The target was a DUF1851 domain-containing protein from Bacillota, or possibly one domain of it. The binding site lay near its C-terminus, where a largely nonpolar loop, a strand and a helix come together.

Target sequence: MNNYLFKKFDINIRANDDTIKKYREKLPTELLSVWTEYGFGSILDGYLKVINPDEYSPIIEMSYFRADVSIPIFITAFGDIITWEENKYIGIIRYKKGNFQIISSGFKYFFSDLQDDYFIEKYLEIDKYNEAIKNLGLIQYDECFGYVPLLGLGGSEKVENLKKVKIKEHIELITQMVGKIE

Starting minibinder, 73 residues: MKFSSVDFTYNIYEQLLQQYAVLLMMQRKLKKKNDDRSKYKYKKITKYIKKLEKLMKKYEKYLERNGVYVKFQ

Folding the sequences together gives this model.
Amino acid sequence: MNNYLFKKFDINIRANDDTIKKYREKLPTELLSVWTEYGFGSILDGYLKVINPDEYSPIIEMSYFRADVSIPIFITAFGDIITWEENKYIGIIRYKKGNFQIISSGFKYFFSDLQDDYFIEKYLEIDKYNEAIKNLGLIQYDECFGYVPLLGLGGSEKVENLKKVKIKEHIELITQMVGKIE
Amino acid sequence: MKFSSVDFTYNIYEQLLQQYAVLLMMQRKLKKKNDDRSKYKYKKITKYIKKLEKLMKKYEKYLERNGVYVKFQ
Repeated sequence: MNNYLFKKFDINIRANDDTIKKYREKLPTELLSVWTEYGFGSILDGYLKVINPDEYSPIIEMSYFRADVSIPIFITAFGDIITWEENKYIGIIRYKKGNFQIISSGFKYFFSDLQDDYFIEKYLEIDKYNEAIKNLGLIQYDECFGYVPLLGLGGSEKVENLKKVKIKEHIELITQMVGKIE
Repeated sequence: MKFSSVDFTYNIYEQLLQQYAVLLMMQRKLKKKNDDRSKYKYKKITKYIKKLEKLMKKYEKYLERNGVYVKFQ
């Protein structure tokens, strides 16, 4: 159990029993324990959001080709959605870059990976996040940092081009302008 | 794409306006340059701007039908 990772859990809402029951046999026990003990909210100083999959499943259905076998479980501060794929893998939908990547096999070590400096920098861009919050301040649970202009529209991947944006609206904007993740 | 709610649609429209303003500035800067790479980028950005304008008009029409009149265009 990764009690250190959740020590500063910033709760948004409690997970109700119906939601936990719905996902009991669809998600790893480790994640369901987080929902039961802490709920839905933020960890890593606002960088990572523990989300209710029901809130974001419609978004991945419209924006991501593998939605049928994917459950959205976390969102990064950059609006990337971390998913539980095929009941086997952890993936990340990188909307700003227009791609998808598997980042872990199984869930057993994922919370340990979130405490590993190499993993966090390589897959989650924590240095860029730390710079972004210095410039723009912390984001709300429904916000992320998005590029203006979008990288897919020729924007440069510079922290100075980030703005606070609403996550769902930003994902829809990206999908309409640049296309569905394939 | 389907419009979910007036507030959701308005928030997307505000992001569209942000994109549009910055792309227009980039387009104008590229127009002043004469090298082949800048001319290529100018053509690409012009296509993106046209796509944005079409999408913005769809959002404006939906918002107006729902009593929200936008001033930015």

Below, residues numbered above 140 belong to the target and the rest to the binder. The binder's first helix ran from Lys168 and Glu169 to the loop around Pro149, while its second met Leu153, Gln176 and Met177. All structures and changes in binding were computed, and none was measured. Each mutant was made from, and compared with, the best design so far, called the working design.

The first mutant carried K2R, Q19P and Y48F, and computed binding fell sharply. No reliable pose emerged. Gln19 had hydrogen-bonded to the backbone of Tyr147 and Leu150; proline cannot do this and disrupts helices, making it the likeliest cause. Lys2 had only grazed Glu172, and Tyr48 had rested on Leu153.

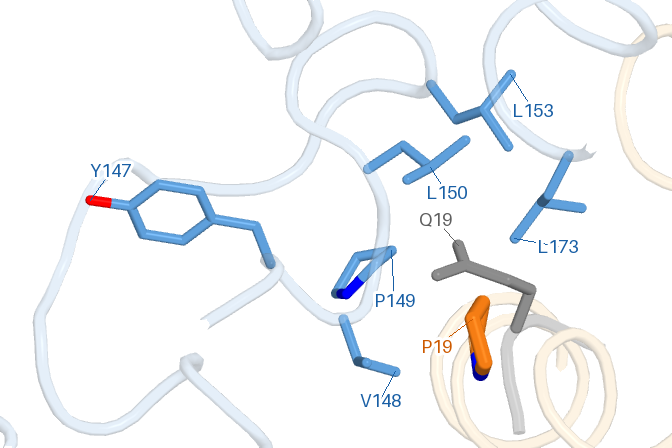
Q19P, laid onto the earlier design's pose near Tyr147, Pro149 and Leu150, with the old side chain gray, the new one orange and target residues blue. Throughout, dashed lines are the polar contacts of just the one model drawn; only those that persist from model to model count as bonds in the text.

With F8W, Q15Y and Q19N, computed binding went down. Trp8 added contact with Glu172, and Tyr15 reached Val148 and Leu150 but lost the glutamine's hydrogen bond to His170. The shorter Asn19 bonded to Leu150 but not Tyr147. The added aromatic surface may not have repaid the lost polar contacts.

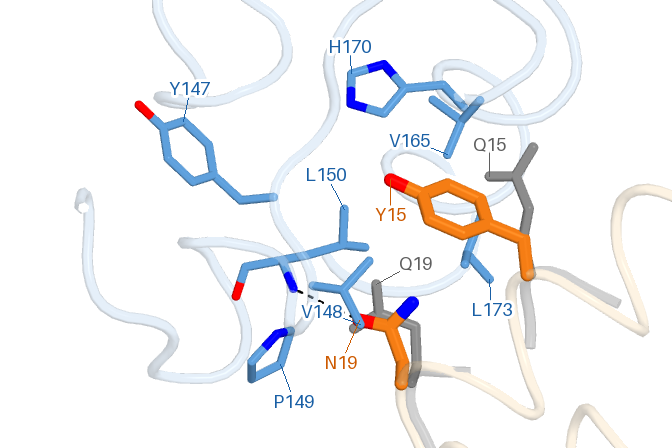
Q15Y and Q19N near Tyr147, Leu150 and His170.

I12H, Q19F and V22M together brought a steep drop in computed binding. The complex could not be modelled with confidence. Ile12 had lain against Glu169 and Glu172, and Val22 against Pro149. Larger replacements may have crowded these places, and Phe19 had no polar group for the loop backbone.

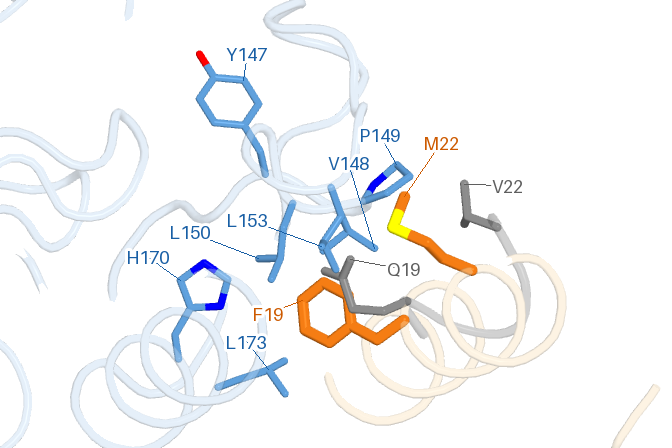
Q19F and V22M near Val148, Pro149 and Leu150.

Computed binding went far down with Q18I, V22L and M26W. Ile18, like the glutamine before it, only brushed Val148. Leu22 shifted from Pro149 to Val148, and Trp26 spread onto Gly154 and Gly155. Meanwhile Gln19 lost its bond to Tyr147 and Gln15 its packing against His170, suggesting that bulk beside the loop unsettled the helix.

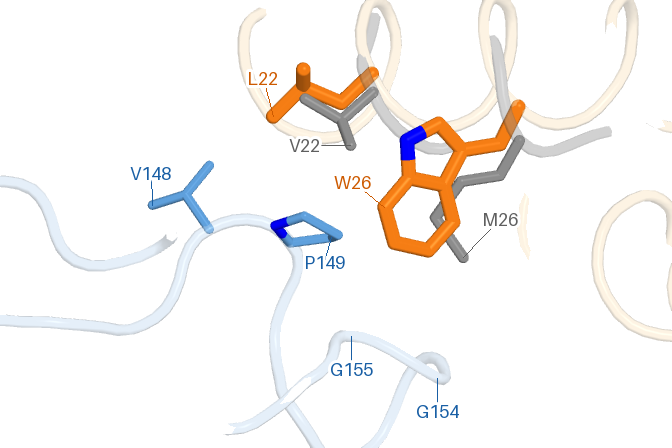
M26W and V22L near Val148, Pro149, Gly154 and Gly155.

The mutant combining M1S, Q18W and Q19N raised computed binding and became the working design. Where Gln18 had hardly reached the target, Trp18 lay against Val148 and Lys163; an indole suits both a valine and a lysine's long aliphatic stem. Asn19 kept only Pro149 and the bond to Leu150, Met26 left Pro149, and Ser1 gave up marginal contacts. The new tryptophan surface was a plausible source of the gain, though it was not tested alone.

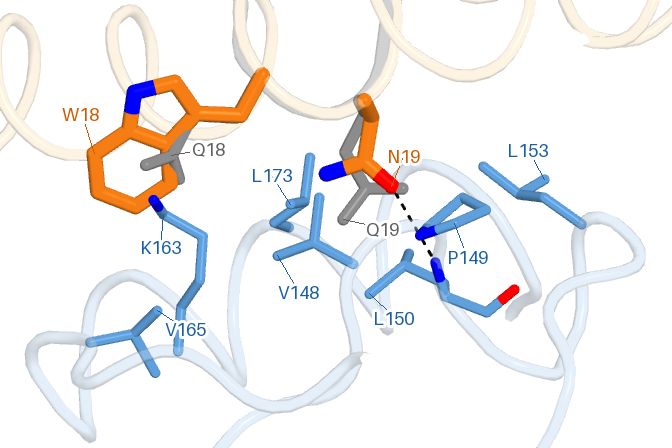
Q19N and Q18W near Val148, Pro149, Leu150 and Lys163.

F8R, N11Y and W18E lowered computed binding. Arg8 formed salt bridges with Glu169 and Glu172, as did Glu18 with Lys163, but two aromatic rings were given up. Tyr11 exchanged the asparagine's hydrogen bond to Glu169 for one to the Lys166 backbone, and Gln15 lost Val165 and His170. Ion pairs compete with water and may have been poor substitutes.

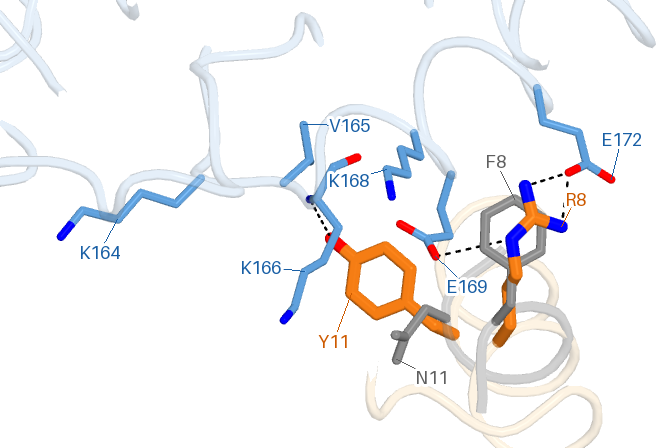
N11Y and F8R near Lys166, Glu169 and Glu172.

A large fall in computed binding followed N11H, I12F and N19D. No dependable pose was found. Asn19 had bonded to the Leu150 backbone, and aspartate, though similar in shape, is charged and lacks the amide's hydrogen-bond donor. The rings at positions 11 and 12 may also have fitted poorly around Glu169.

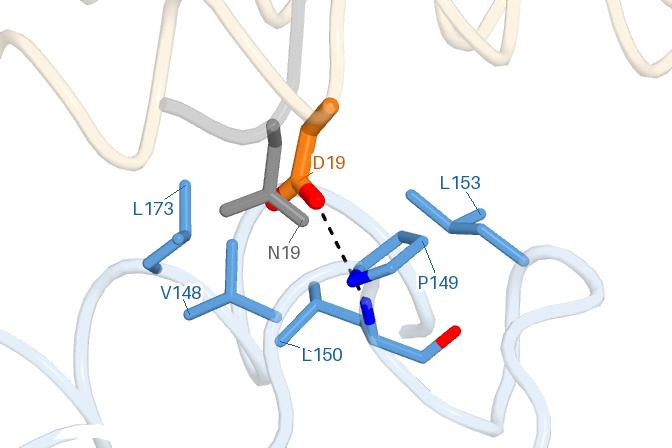
N19D near Pro149, Leu150 and Leu153.

For Q15S, L23V and L55Y, computed binding declined. Gln15 had spanned Val165, His170 and Leu173 and hydrogen-bonded to the histidine, whereas serine scarcely reached Leu173. Val23 kept Pro149 but lost Leu153, and Tyr55 found no partners beyond the leucine's Gln176 and Met177. The shortened side chains probably left gaps.

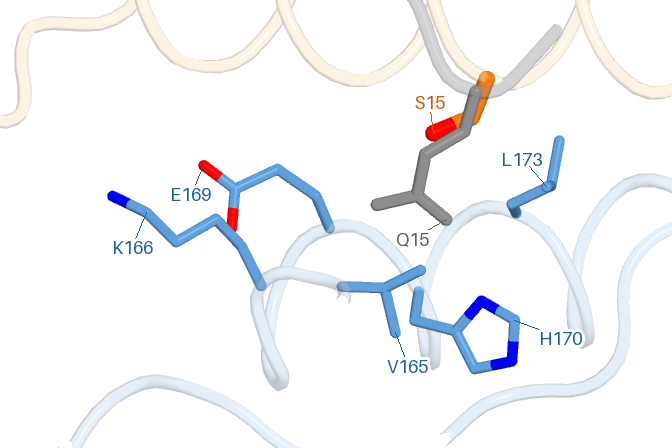
Q15S near Val165, His170 and Leu173.

F8Y, V22A and Y48F sent computed binding up, and this mutant became the working design. Tyr8 retained the ring's packing against Lys168, Glu169 and Glu172 while adding hydrogen bonds to the Lys168 backbone and Glu172. Ala22 still touched Pro149, Phe48 still met Leu153, and Met26 gained Gly154. Either the new bonds or a closer fit at the loop could have contributed.

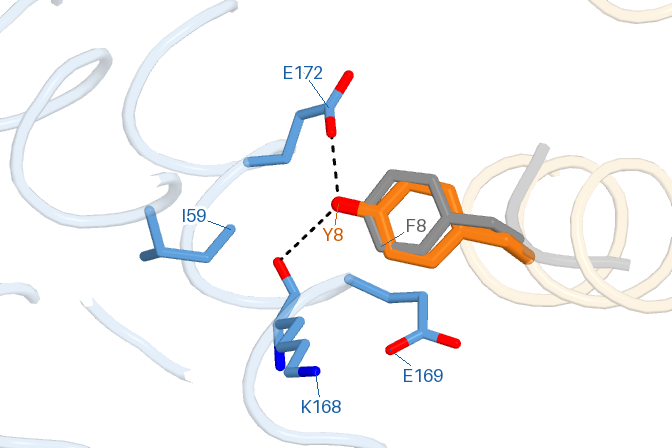
F8Y near Lys168, Glu169 and Glu172.

Computed binding decreased with I12A, W18D and K44Q. Ala12 lost Glu172, and Asp18 replaced the tryptophan's packing with a salt bridge to Lys163. Position 44 stayed off the interface. Despite new contacts with Lys166, Gln15 left Leu173 and Asn19 left Pro149, so reduced nonpolar contact was a likely cost.

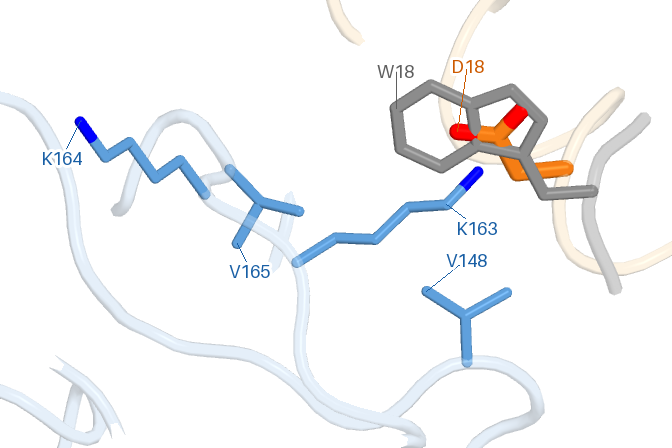
W18D near Val148 and Lys163.

The combination of W18D, N19H and F48H also reduced computed binding. Asp18 again paired with Lys163 without covering Val148. His19 touched more of the loop than asparagine had, but its hydrogen bond moved from Leu150 to Tyr147. His48 set a more polar ring against Leu153, perhaps a poorer match than phenylalanine.

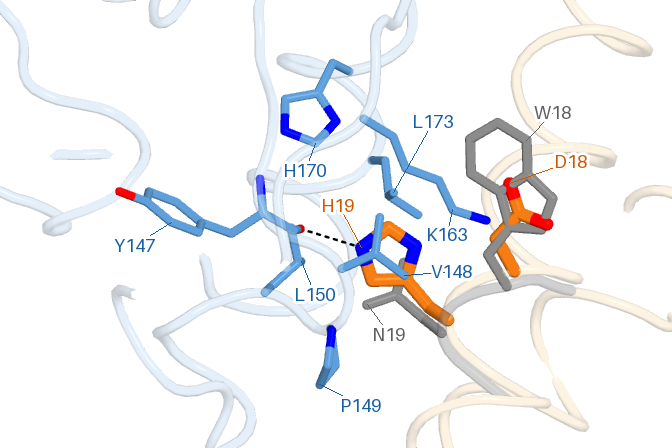
N19H and W18D near Tyr147, Val148, Leu150 and Lys163.

With I12P, L23E and K51R, computed binding plunged. The models offered no trustworthy pose. Proline may have distorted the first helix, and glutamate put a charge where Leu23 had met the nonpolar Pro149 and Leu153. Whether arginine could reproduce the bonds from Lys51 to the Gln176 and Met177 backbone remained unknown.

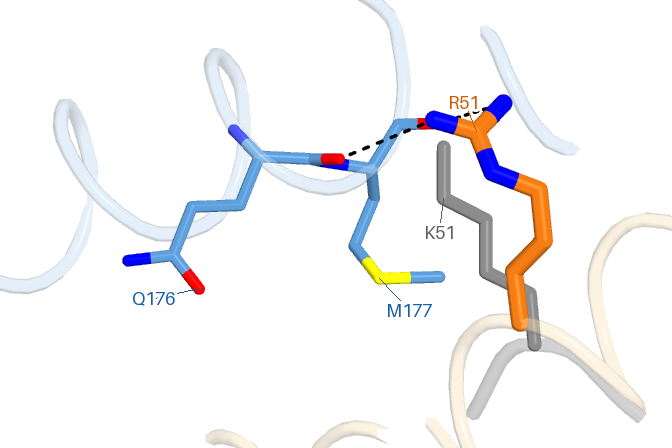
K51R near Gln176 and Met177.

L23A, F48Y and L52F took computed binding down. Tyr48 extended to Met177 and Val178, and Phe52 added Leu153 to its contact with Met177. Ala23, however, lost Pro149 and barely reached Leu153, while Gln15 and Asn19 each shed a packing partner. Extra bulk on the second helix apparently did not replace the leucine on the first.

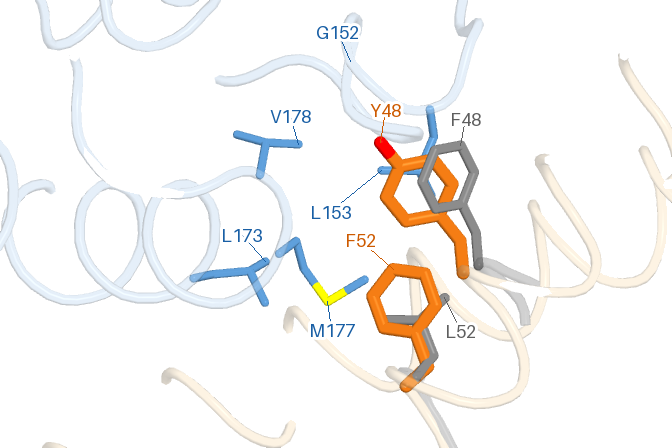
F48Y and L52F near Leu153, Met177 and Val178.

Y8F, L16I and Y59F left computed binding essentially unchanged, and the working design was retained. Phe8 packed as tyrosine had, without its hydrogen bonds; Ile16 kept Leu173; and Phe59 lost the bond to Gln176. Neither hydroxyl therefore seemed essential, unless the isoleucine offset their loss.

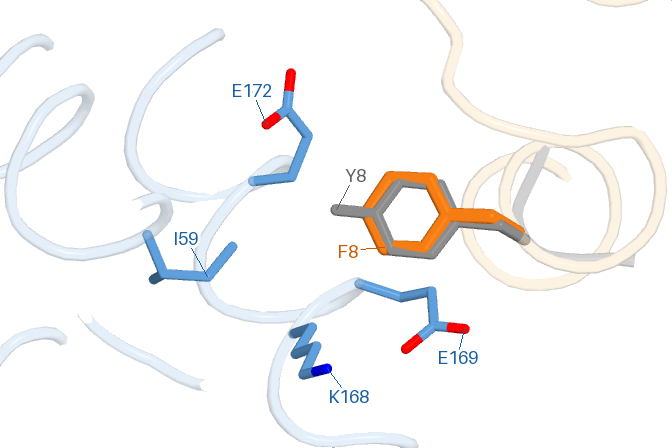
Y8F near Lys168, Glu169 and Glu172.

In the mutant bearing W18D, A21P and I49L, computed binding slipped below that of the working design. This time Asp18 touched Val148 as well as pairing with Lys163, though it offered far less surface than tryptophan. Positions 21 and 49 made no lasting target contact, but a proline within the helix could have done indirect harm.

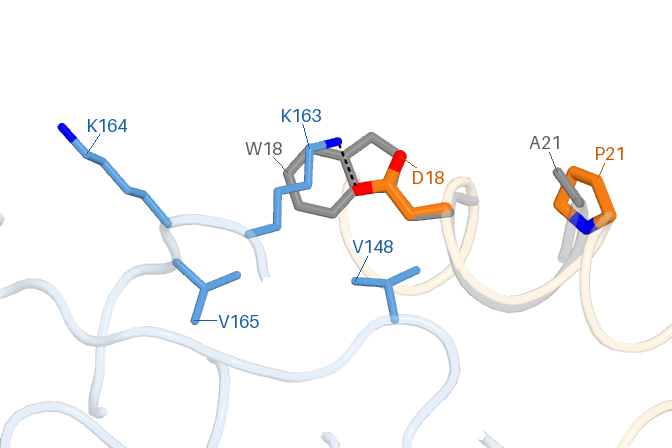
W18D and A21P, with target residues Val148 and Lys163.

Y8W, Q15G and Y59F weakened computed binding. Trp8 kept the tyrosine's packing partners, but hydrogen bonds were lost at positions 8 and 59. Since their earlier removal had been tolerated, suspicion fell mainly on Gly15, which abandoned Val165 and His170 and is a poor helix former.

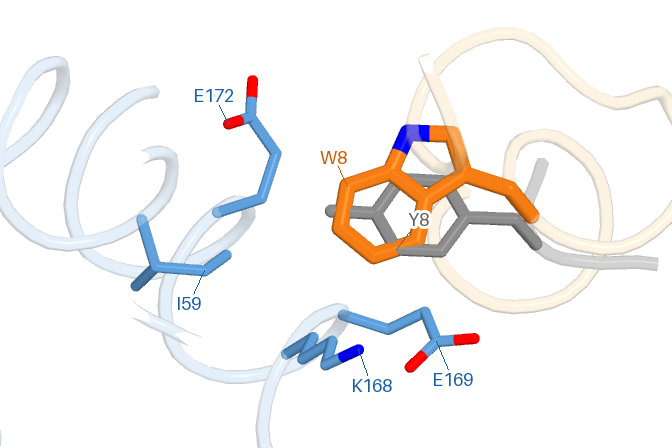
Y8W near Lys168, Glu169 and Glu172.

Computed binding dropped heavily with L23R, L52Y and L55Y. The binder adopted a different pose, in which Arg23 only skimmed Leu153 and Met177, Tyr52 bonded to the Met177 backbone and Tyr55 added Leu173. Replacing three leucines with a charge and two large rings probably disturbed the original nonpolar fit.

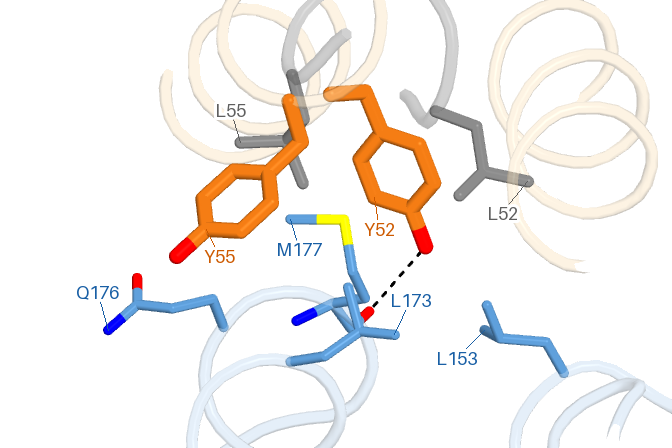
L55Y and L52Y near Leu173, Gln176 and Met177.

The best design overall carried M1S, F8Y, Q18W, Q19N, V22A and Y48F. Its computed binding was far above that of the start, and its interface was predicted with confidence.

Final sequence: SKFSSVDYTYNIYEQLLWNYAALLMMQRKLKKKNDDRSKYKYKKITKFIKKLEKLMKKYEKYLERNGVYVKFQ

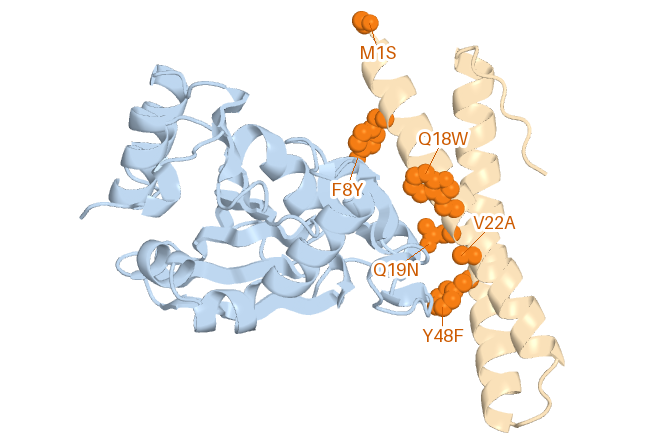
The final complex, with the target pale blue, the binder pale orange and side chains that differ from the start as orange spheres.

Because mutations came in groups, the preferences of single positions remained inferences. The predictions favored a first helix with tyrosine or phenylalanine at position 8 against Lys168, Glu169 and Glu172, followed by Asn11 and Ile12 at Glu169. They favored amides at the centre, with Gln15 bonding to His170 and Asn19, or originally glutamine, to the loop backbone. Around these, they favored nonpolar contact: leucine or isoleucine at 16 on Leu173, tryptophan at 18 over Val148 and Lys163, a small residue at 22 on Pro149, and leucine at 23 across Pro149 and Leu153. On the second helix, the favored arrangement placed Phe48 on Leu153 and Leu52 and Leu55 on Met177, with Lys51 bonding to the backbone of Gln176 and Met177.

Computed binding went down in mutants that put proline in the first helix, replaced Gln15, shortened or charged position 23, or added bulk at 22, 52 or 55. It also fell whenever a ring at 8 or 18 was traded for a salt bridge. Despite the charged residues around this site, the predictions favored close packing with a few well-placed hydrogen bonds over added charge pairs.